Target, a BRCT domain-containing protein from a Myxococcales bacterium: MSVQGKTICLIGEFDSQPRDELEFGLYDIGADVVKRVSKKVDFVIAGRDPGARADEARALGIPILGEADLDALFRGVSPDELIARAT

Starting nanobody, numbered sequentially along the chain: QVQLVESGGGLVQAGGSLRLSCAASGSGFEILLMGWYRQAPGKQRELVATIASNGDTVYADSVKGRFTISRDNAKNTVYLQMNSLKPEDTAVYYCRHLVLIGGRYEFYWGQGTQVTVSS

This is the structural model for those sequences.
């Protein structure tokens, strides 16, 4: 089960990897990647120190996944399973 | 370091079939995603299909039911079987891999192979 049709936002810092390249990786698996947290976001993926963007996601009830979940998504793990574990 | 080698492009009549392949060579990496993009003249490069290491696939709506992506993990090779080809499928097709190497994601493109579908 892919992320195809999901809207995803990356928040916080991702070590040595350019954000644009991670975003392209999510496009590779069919996601719609946006730059800002909003009601249309299905989940966020947080790196280090996401700050106020994490607070925005929580206020909107948007699931927050971590870097290990990003790796799982690239391996084909279902986003529904990862979201269930985050809540 | 990863090197991608593409093959299988060419000229075909509408309704015909082609099979693309792309082999990854090198060592010290794990390939998480394999896939194909295409770029028609005057258009942006677009996703055609990807396949994850667990076999899950993504297809563009325009190719579903006609194209089949597959991978042979033992050979680090991705295939794209293209059936029922249409003139609108004419494009340069690019192999693209997402690999994990040294704890980092690295993204690779092939040089592209021309597919031309005549009416």

The site is largely helical. One stretch of the target, from E21 to I29, presents F24, G25 and the acidic D28, while another presents L70, D71, F74 and the basic R75. Loops bearing Q4, S16, Q17, G30 and G76 border them. All mutations are in the nanobody. Every structure and binding effect described here is computed, not measured.

## Variant 1: N54->R/D56->P/Y105->P

In CDR2, N54 and D56 hydrogen-bond to the target backbone at G76 and M1. In CDR3, Y105 lies against the target's Q17, L22, D71 and F74 and hydrogen-bonds to D71. The variant comes out far behind in the prediction, with no reliable pose. Losing the tyrosine and adding backbone-constraining prolines could both contribute.

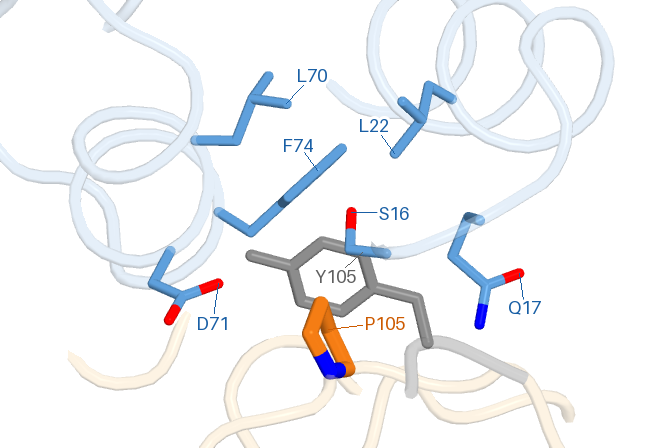
Y105->P near target Q17, L22, D71 and F74, with the old side chain gray, the new one orange and target residues blue. Dashes in these pictures mark polar contacts in a single prediction; some don't hold up in repeat predictions, and the text doesn't count them.

## Variant 2: R96->M/Y105->V

CDR3's R96 rests on the target's F24 and forms a salt bridge with D28, and Y105 is again replaced. The prediction puts this pair far behind, without a settled pose. Methionine cannot pair with an acid, and valine lacks tyrosine's reach and hydroxyl, so either may be responsible.

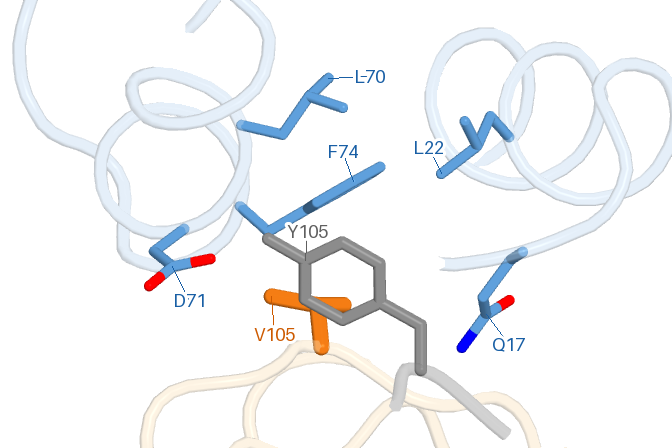
Y105->V beside target Q17, L22, L70, D71 and F74.

## Variant 3: L32->Y/L33->G/R104->N

CDR1's L32 and L33 touch the target's R75 and I29 respectively, and CDR3's R104 hydrogen-bonds to the backbone of S16. The variant comes out level with the start, which remains the current lead. The pose shifts: Y32 meets the target's I29, F74 and G76, N104 bonds to R75, and G33 only grazes D28. The salt bridge from binder E30 to R75 disappears, so gains and losses may cancel.

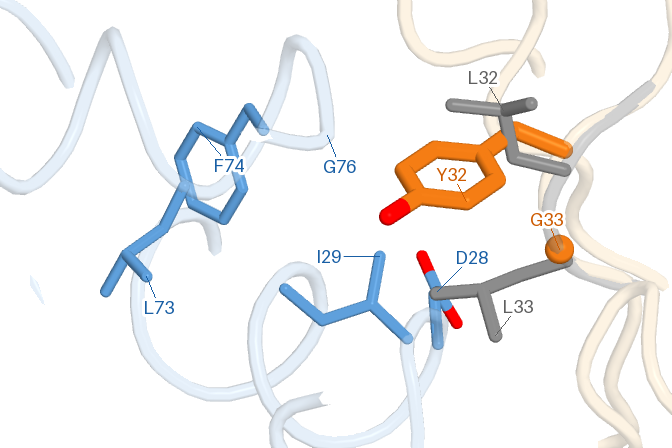
L32->Y/L33->G near target D28, I29, F74 and G76, with the old binder laid onto the new pose.

## Variant 4: R96->T/L100->I/G103->A

Within CDR3, R96 pairs with the target's D28, L100 brushes R75, and G103 has no lasting contact. This combination falls far behind in the prediction and finds no dependable pose. The lost salt bridge is the likeliest cause, though the other mutations could disturb the loop.

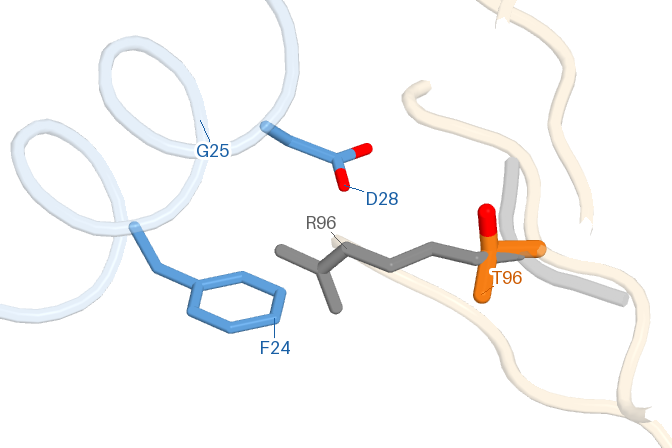
R96->T facing target F24, G25 and D28.

## Variant 5: S53->F/F107->L

S53 in CDR2 scarcely reaches the target's R75, while F107 in CDR3 covers E21 and G25. The predicted result is far behind, and the pose is uncertain. A flat ring may suit the helix surface at a glycine better than leucine does, or F53 may crowd its surroundings.

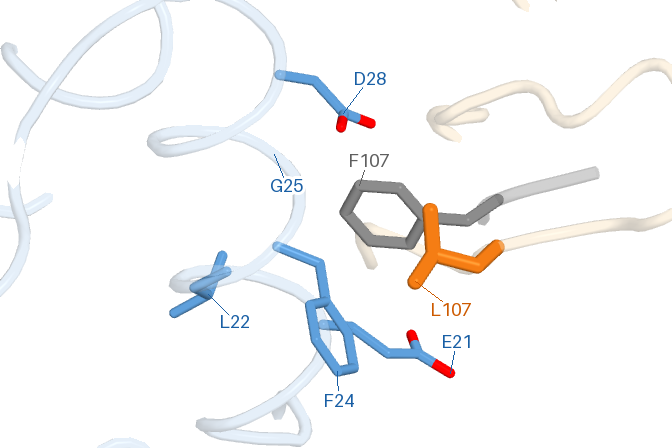
F107->L over target E21, L22, F24, G25 and D28.

## Variant 6: L33->F

The binder's L33 packs only against the target's I29. With phenylalanine here, the design comes out ahead in the prediction and becomes the current lead. F33 keeps I29 and adds G25, D28 and F74, while binder S53 gains a hydrogen bond to the R75 backbone. The larger ring probably fills space between the two helical stretches that leucine leaves open.

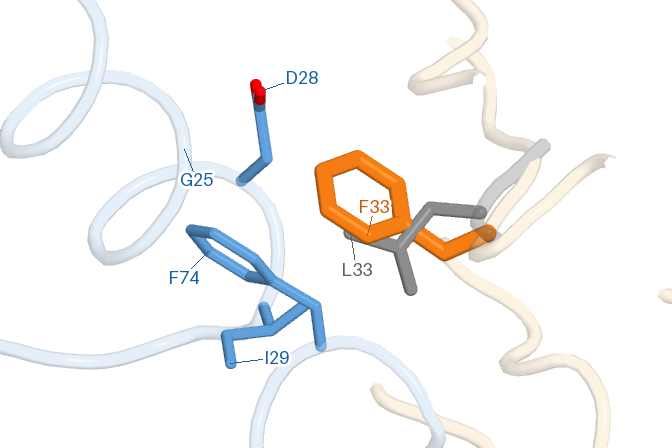
L33->F among target G25, D28, I29 and F74.

## Variant 7: E30->Q/A52->L/R104->L

The binder's E30 forms a salt bridge with the target's R75, A52 sits lightly by F74, R75 and G76, and R104 bonds to the S16 backbone. The variant lands far behind the current lead, with no trustworthy predicted pose. Neutralizing the acid and squeezing leucine against the target are both plausible costs, and the share due to R104->L is unknown.

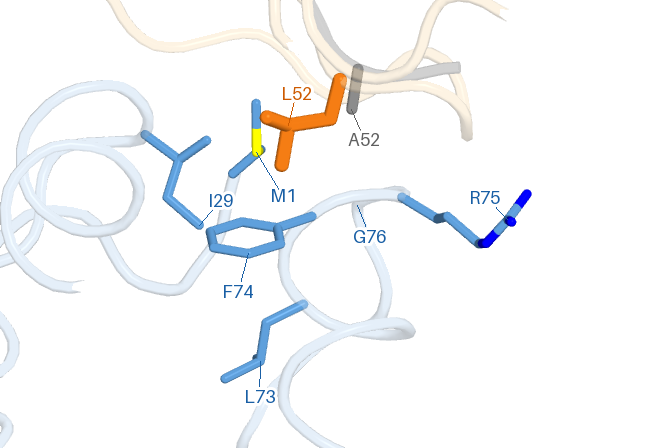
A52->L near target I29, F74, R75 and G76, with the variant laid onto the earlier pose.

## Variant 8: E30->D/F33->T

E30 pairs with the target's R75, and F33 spans G25, D28, I29 and F74. Together these mutations come out far behind in the prediction, leaving the pose unresolved. Aspartate keeps the charge, so suspicion falls mainly on trading the ring for a small, polar threonine.

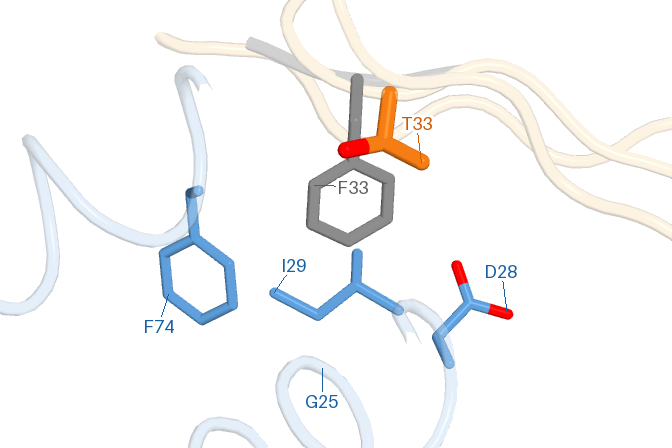
F33->T beside target G25, D28, I29 and F74.

## Variant 9: D56->I

In the current lead, D56 leans on the target's M1. Isoleucine leaves the design far behind in the prediction. I56 still touches M1, but binder F33 loses G25 and D28, and framework Y37 loses F24, despite new contacts elsewhere. This edge may prefer a polar residue, although the local contacts do not explain so large a drop.

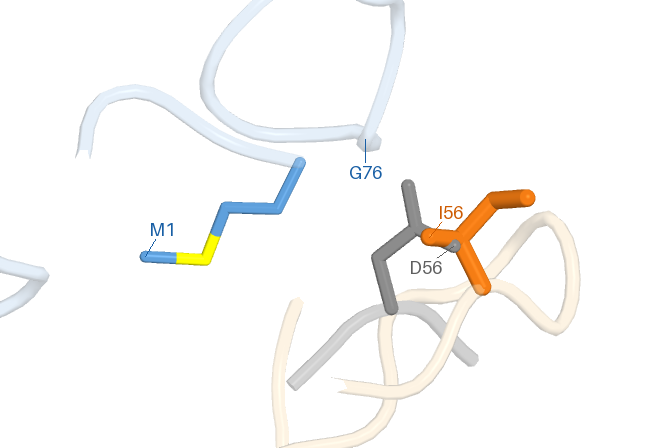
D56->I near target M1 and G76.

## Variant 10: L32->F/F33->D/R96->L

L32 rests on the target's F74 and R75, F33 lies between the helices, and R96 pairs with D28. The prediction places the variant far behind, in a different pose. F32 now meets the target's D71, D33 meets R75, and L96 has no stable partner. An acid at 33 and no arginine at 96 probably make a poor match for the surface around target D28.

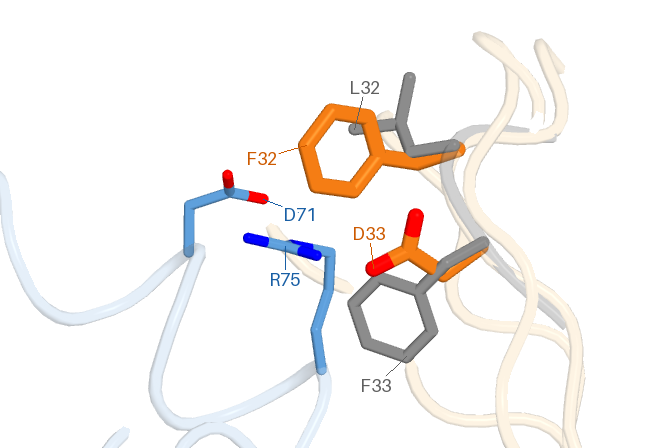
F33->D/L32->F near target D71 and R75, with the old binder laid onto the new pose.

## Variant 11: V58->N

CDR2's V58 packs against the target's Q4 and I29. Asparagine comes out far behind in the prediction. N58 only skims Q4, I29 and G30, and the backbone hydrogen bond from binder Y59 to Q4 is lost. In this setting, the polar side chain seems to give up packing without gaining a partner.

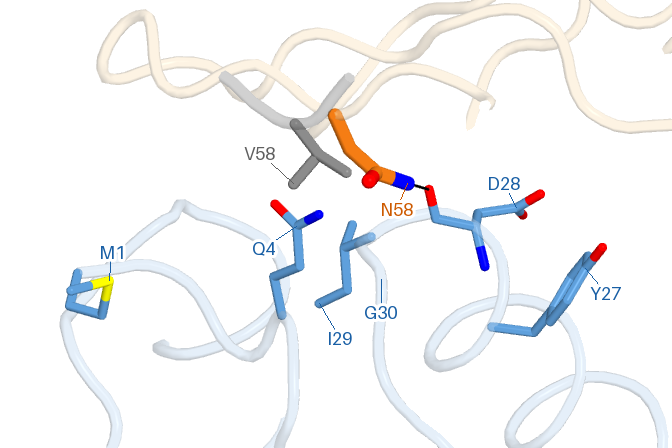
V58->N near target Q4, D28, I29 and G30.

## Variant 12: F33->L/V58->M

F33 covers the target's G25, D28, I29 and F74, while V58 touches Q4 and I29. This variant, too, finishes far behind in the prediction. L33 retains only I29 and F74, M58 makes glancing contacts, and binder Y59 again loses its bond to Q4. Both positions appear to fit less snugly.

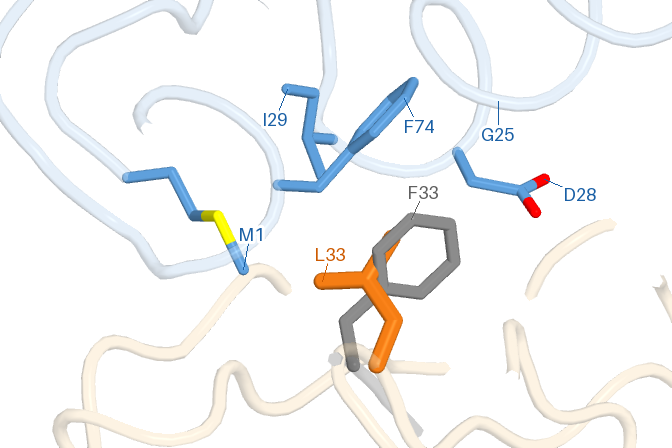
F33->L beside target G25, D28, I29 and F74.

## Variant 13: E30->D/A52->T/V58->N

E30 pairs with the target's R75, A52 lightly touches F74 through G76, and V58 rests on Q4 and I29. The combination comes out ahead in the prediction, and all three mutations pass into the current lead.

D30 keeps the salt bridge. T52 packs against the target's I29, R75 and G76 and hydrogen-bonds to the R75 backbone. N58 now settles against Q4, I29 and G30 and bonds to the D28 backbone, while binder T57 gains a backbone bond to Q4. Since V58->N fares poorly alone, its partners may seat CDR2 so that the amide can reach the target backbone.

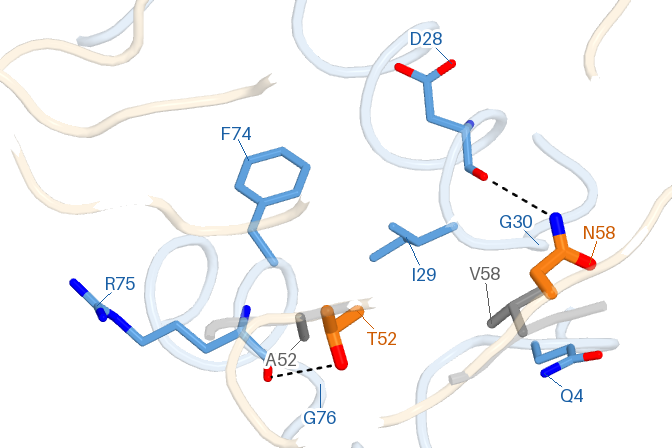
V58->N/A52->T near target Q4, D28, I29, G30, R75 and G76.

## Variant 14: V99->G

V99 in CDR3 makes no sustained contact with the target. Glycine puts the design behind in the prediction. G99 makes none either, and binder L47 and Y105 even gain interactions, so contacts do not explain the loss. Valine may help hold the loop's shape.

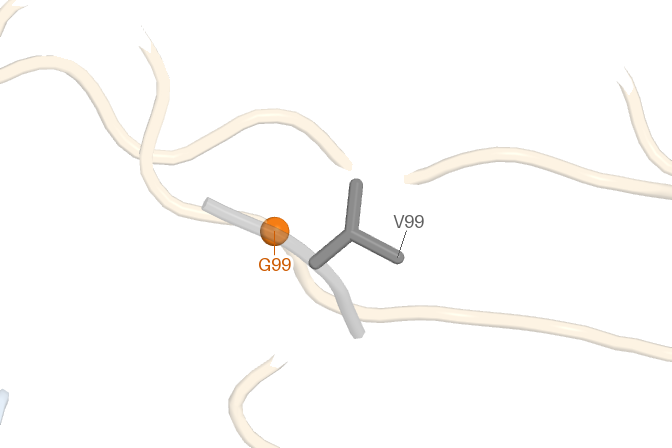
V99->G, with no target residue close enough to draw.

## Variant 15: T50->Y/T52->N

In CDR2, T50 and T52 hydrogen-bond to the target backbone at D28 and R75 and pack closely there. The variant trails far behind in the prediction, with no convincing pose. Tyrosine may be too bulky, and asparagine may not reproduce threonine's compact fit.

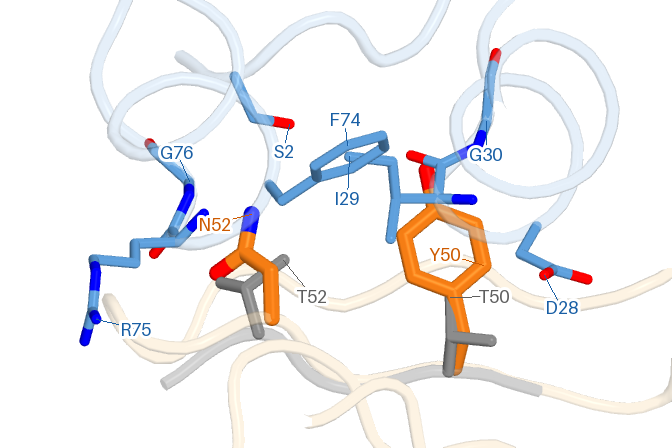
T50->Y/T52->N near target D28, I29, R75 and G76, with the variant laid onto the earlier pose.

## Variant 16: G28->T/E106->R

The binder's G28, in CDR1, has no steady partner, and E106 in CDR3 just brushes the target's Q17. The pair comes out ahead in the prediction and joins the current lead. Neither new residue holds a contact, but binder Y105 gains a hydrogen bond to D71. The benefit may be indirect, through a less flexible CDR1 or a more favorable charge near an acidic target, and neither mutation can be credited alone.

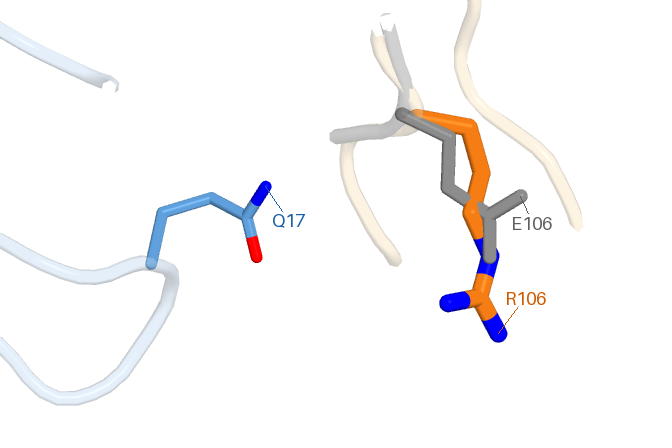
E106->R near target Q17.

## Variant 17: T52->A

T52 touches the target's I29, R75 and G76 and bonds to the R75 backbone. Restoring alanine sends the design far behind in the prediction. A52 packs only against R75, binder D56 loses its bond to Q4, and Y105 loses one to D71. This isolates threonine's value in the current lead, probably as a small anchor that both packs and hydrogen-bonds.

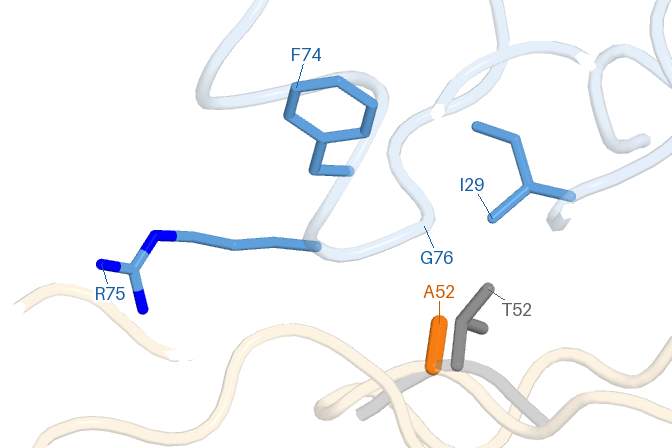
T52->A beside target I29, F74, R75 and G76.

## Variant 18: D30->Y/T57->S/R96->F

The binder's D30 and R96 form salt bridges with the target's R75 and D28, and T57 bonds to Q4 through its backbone. The predicted outcome is far behind, with no secure pose. Serine could keep a backbone bond, so the lost charge pairs are the stronger suspects.

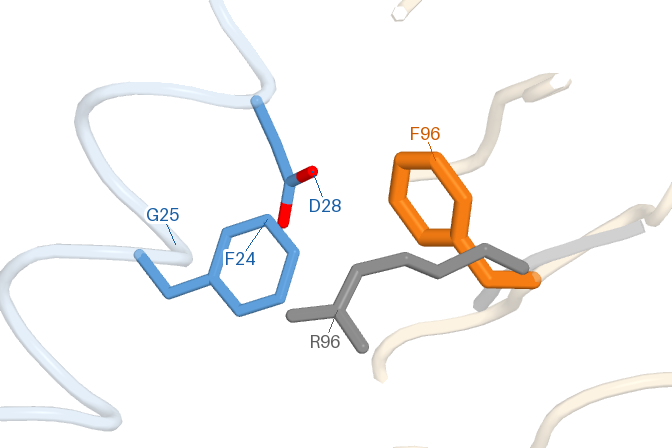
R96->F near target F24, G25 and D28, with the variant laid onto the earlier pose.

## Variant 19: Y105->G

Y105 now contacts the target's S16, Q17, L22, L70, D71 and F74, with hydrogen bonds to Q17 and D71. Glycine comes out far behind in the prediction, and no reliable pose remains. This single mutation supports tyrosine as a major anchor, consistent with the results for proline and valine.

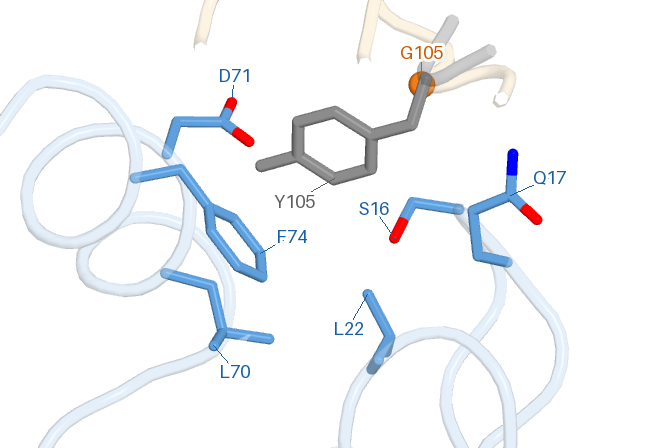
Y105->G among target S16, Q17, L22, L70, D71 and F74.

## What the target wants

The best design is variant 16, carrying G28->T/E30->D/L33->F/A52->T/V58->N/E106->R. It comes out far ahead of the start in the prediction, with a confidently modelled interface.

Final sequence: QVQLVESGGGLVQAGGSLRLSCAASGSTFDILFMGWYRQAPGKQRELVATITSNGDTNYADSVKGRFTISRDNAKNTVYLQMNSLKPEDTAVYYCRHLVLIGGRYRFYWGQGTQVTVSS

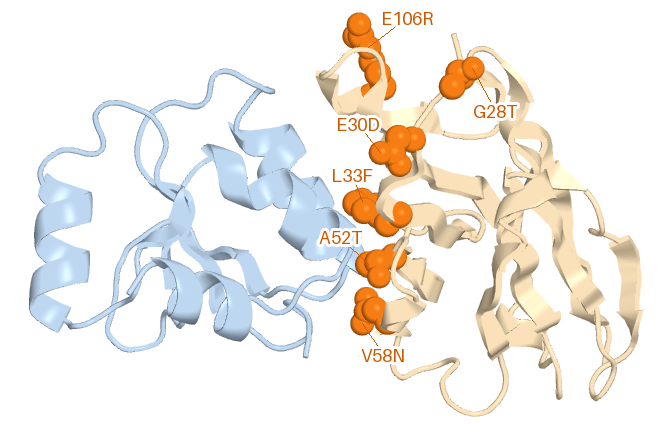
The final complex, with the target pale blue, the binder pale orange and side chains that differ from the start as orange spheres.

The predictions favor aromatic anchors at binder positions 33 and 105: phenylalanine between the target's G25, I29 and F74, and tyrosine reaching from L22 to D71. Binder F107 covers the target's G25, and framework Y37 and W109 meet F24. They also favor complementary charges, with R96 facing the target's D28 and an acid at binder position 30 facing R75, though neither is tested alone.

In CDR2, the favored residues are small and polar. T50, T52 and N54 bond to the target backbone, D56 bonds to S2 and Q4, and N58 is favored only alongside D30 and T52. Away from direct contact, the predictions prefer keeping V99 and taking T28 and R106 together. They argue against shrinking the aromatic anchors, removing the charge pairs, placing isoleucine at 56, or crowding positions 50 and 52 with larger side chains.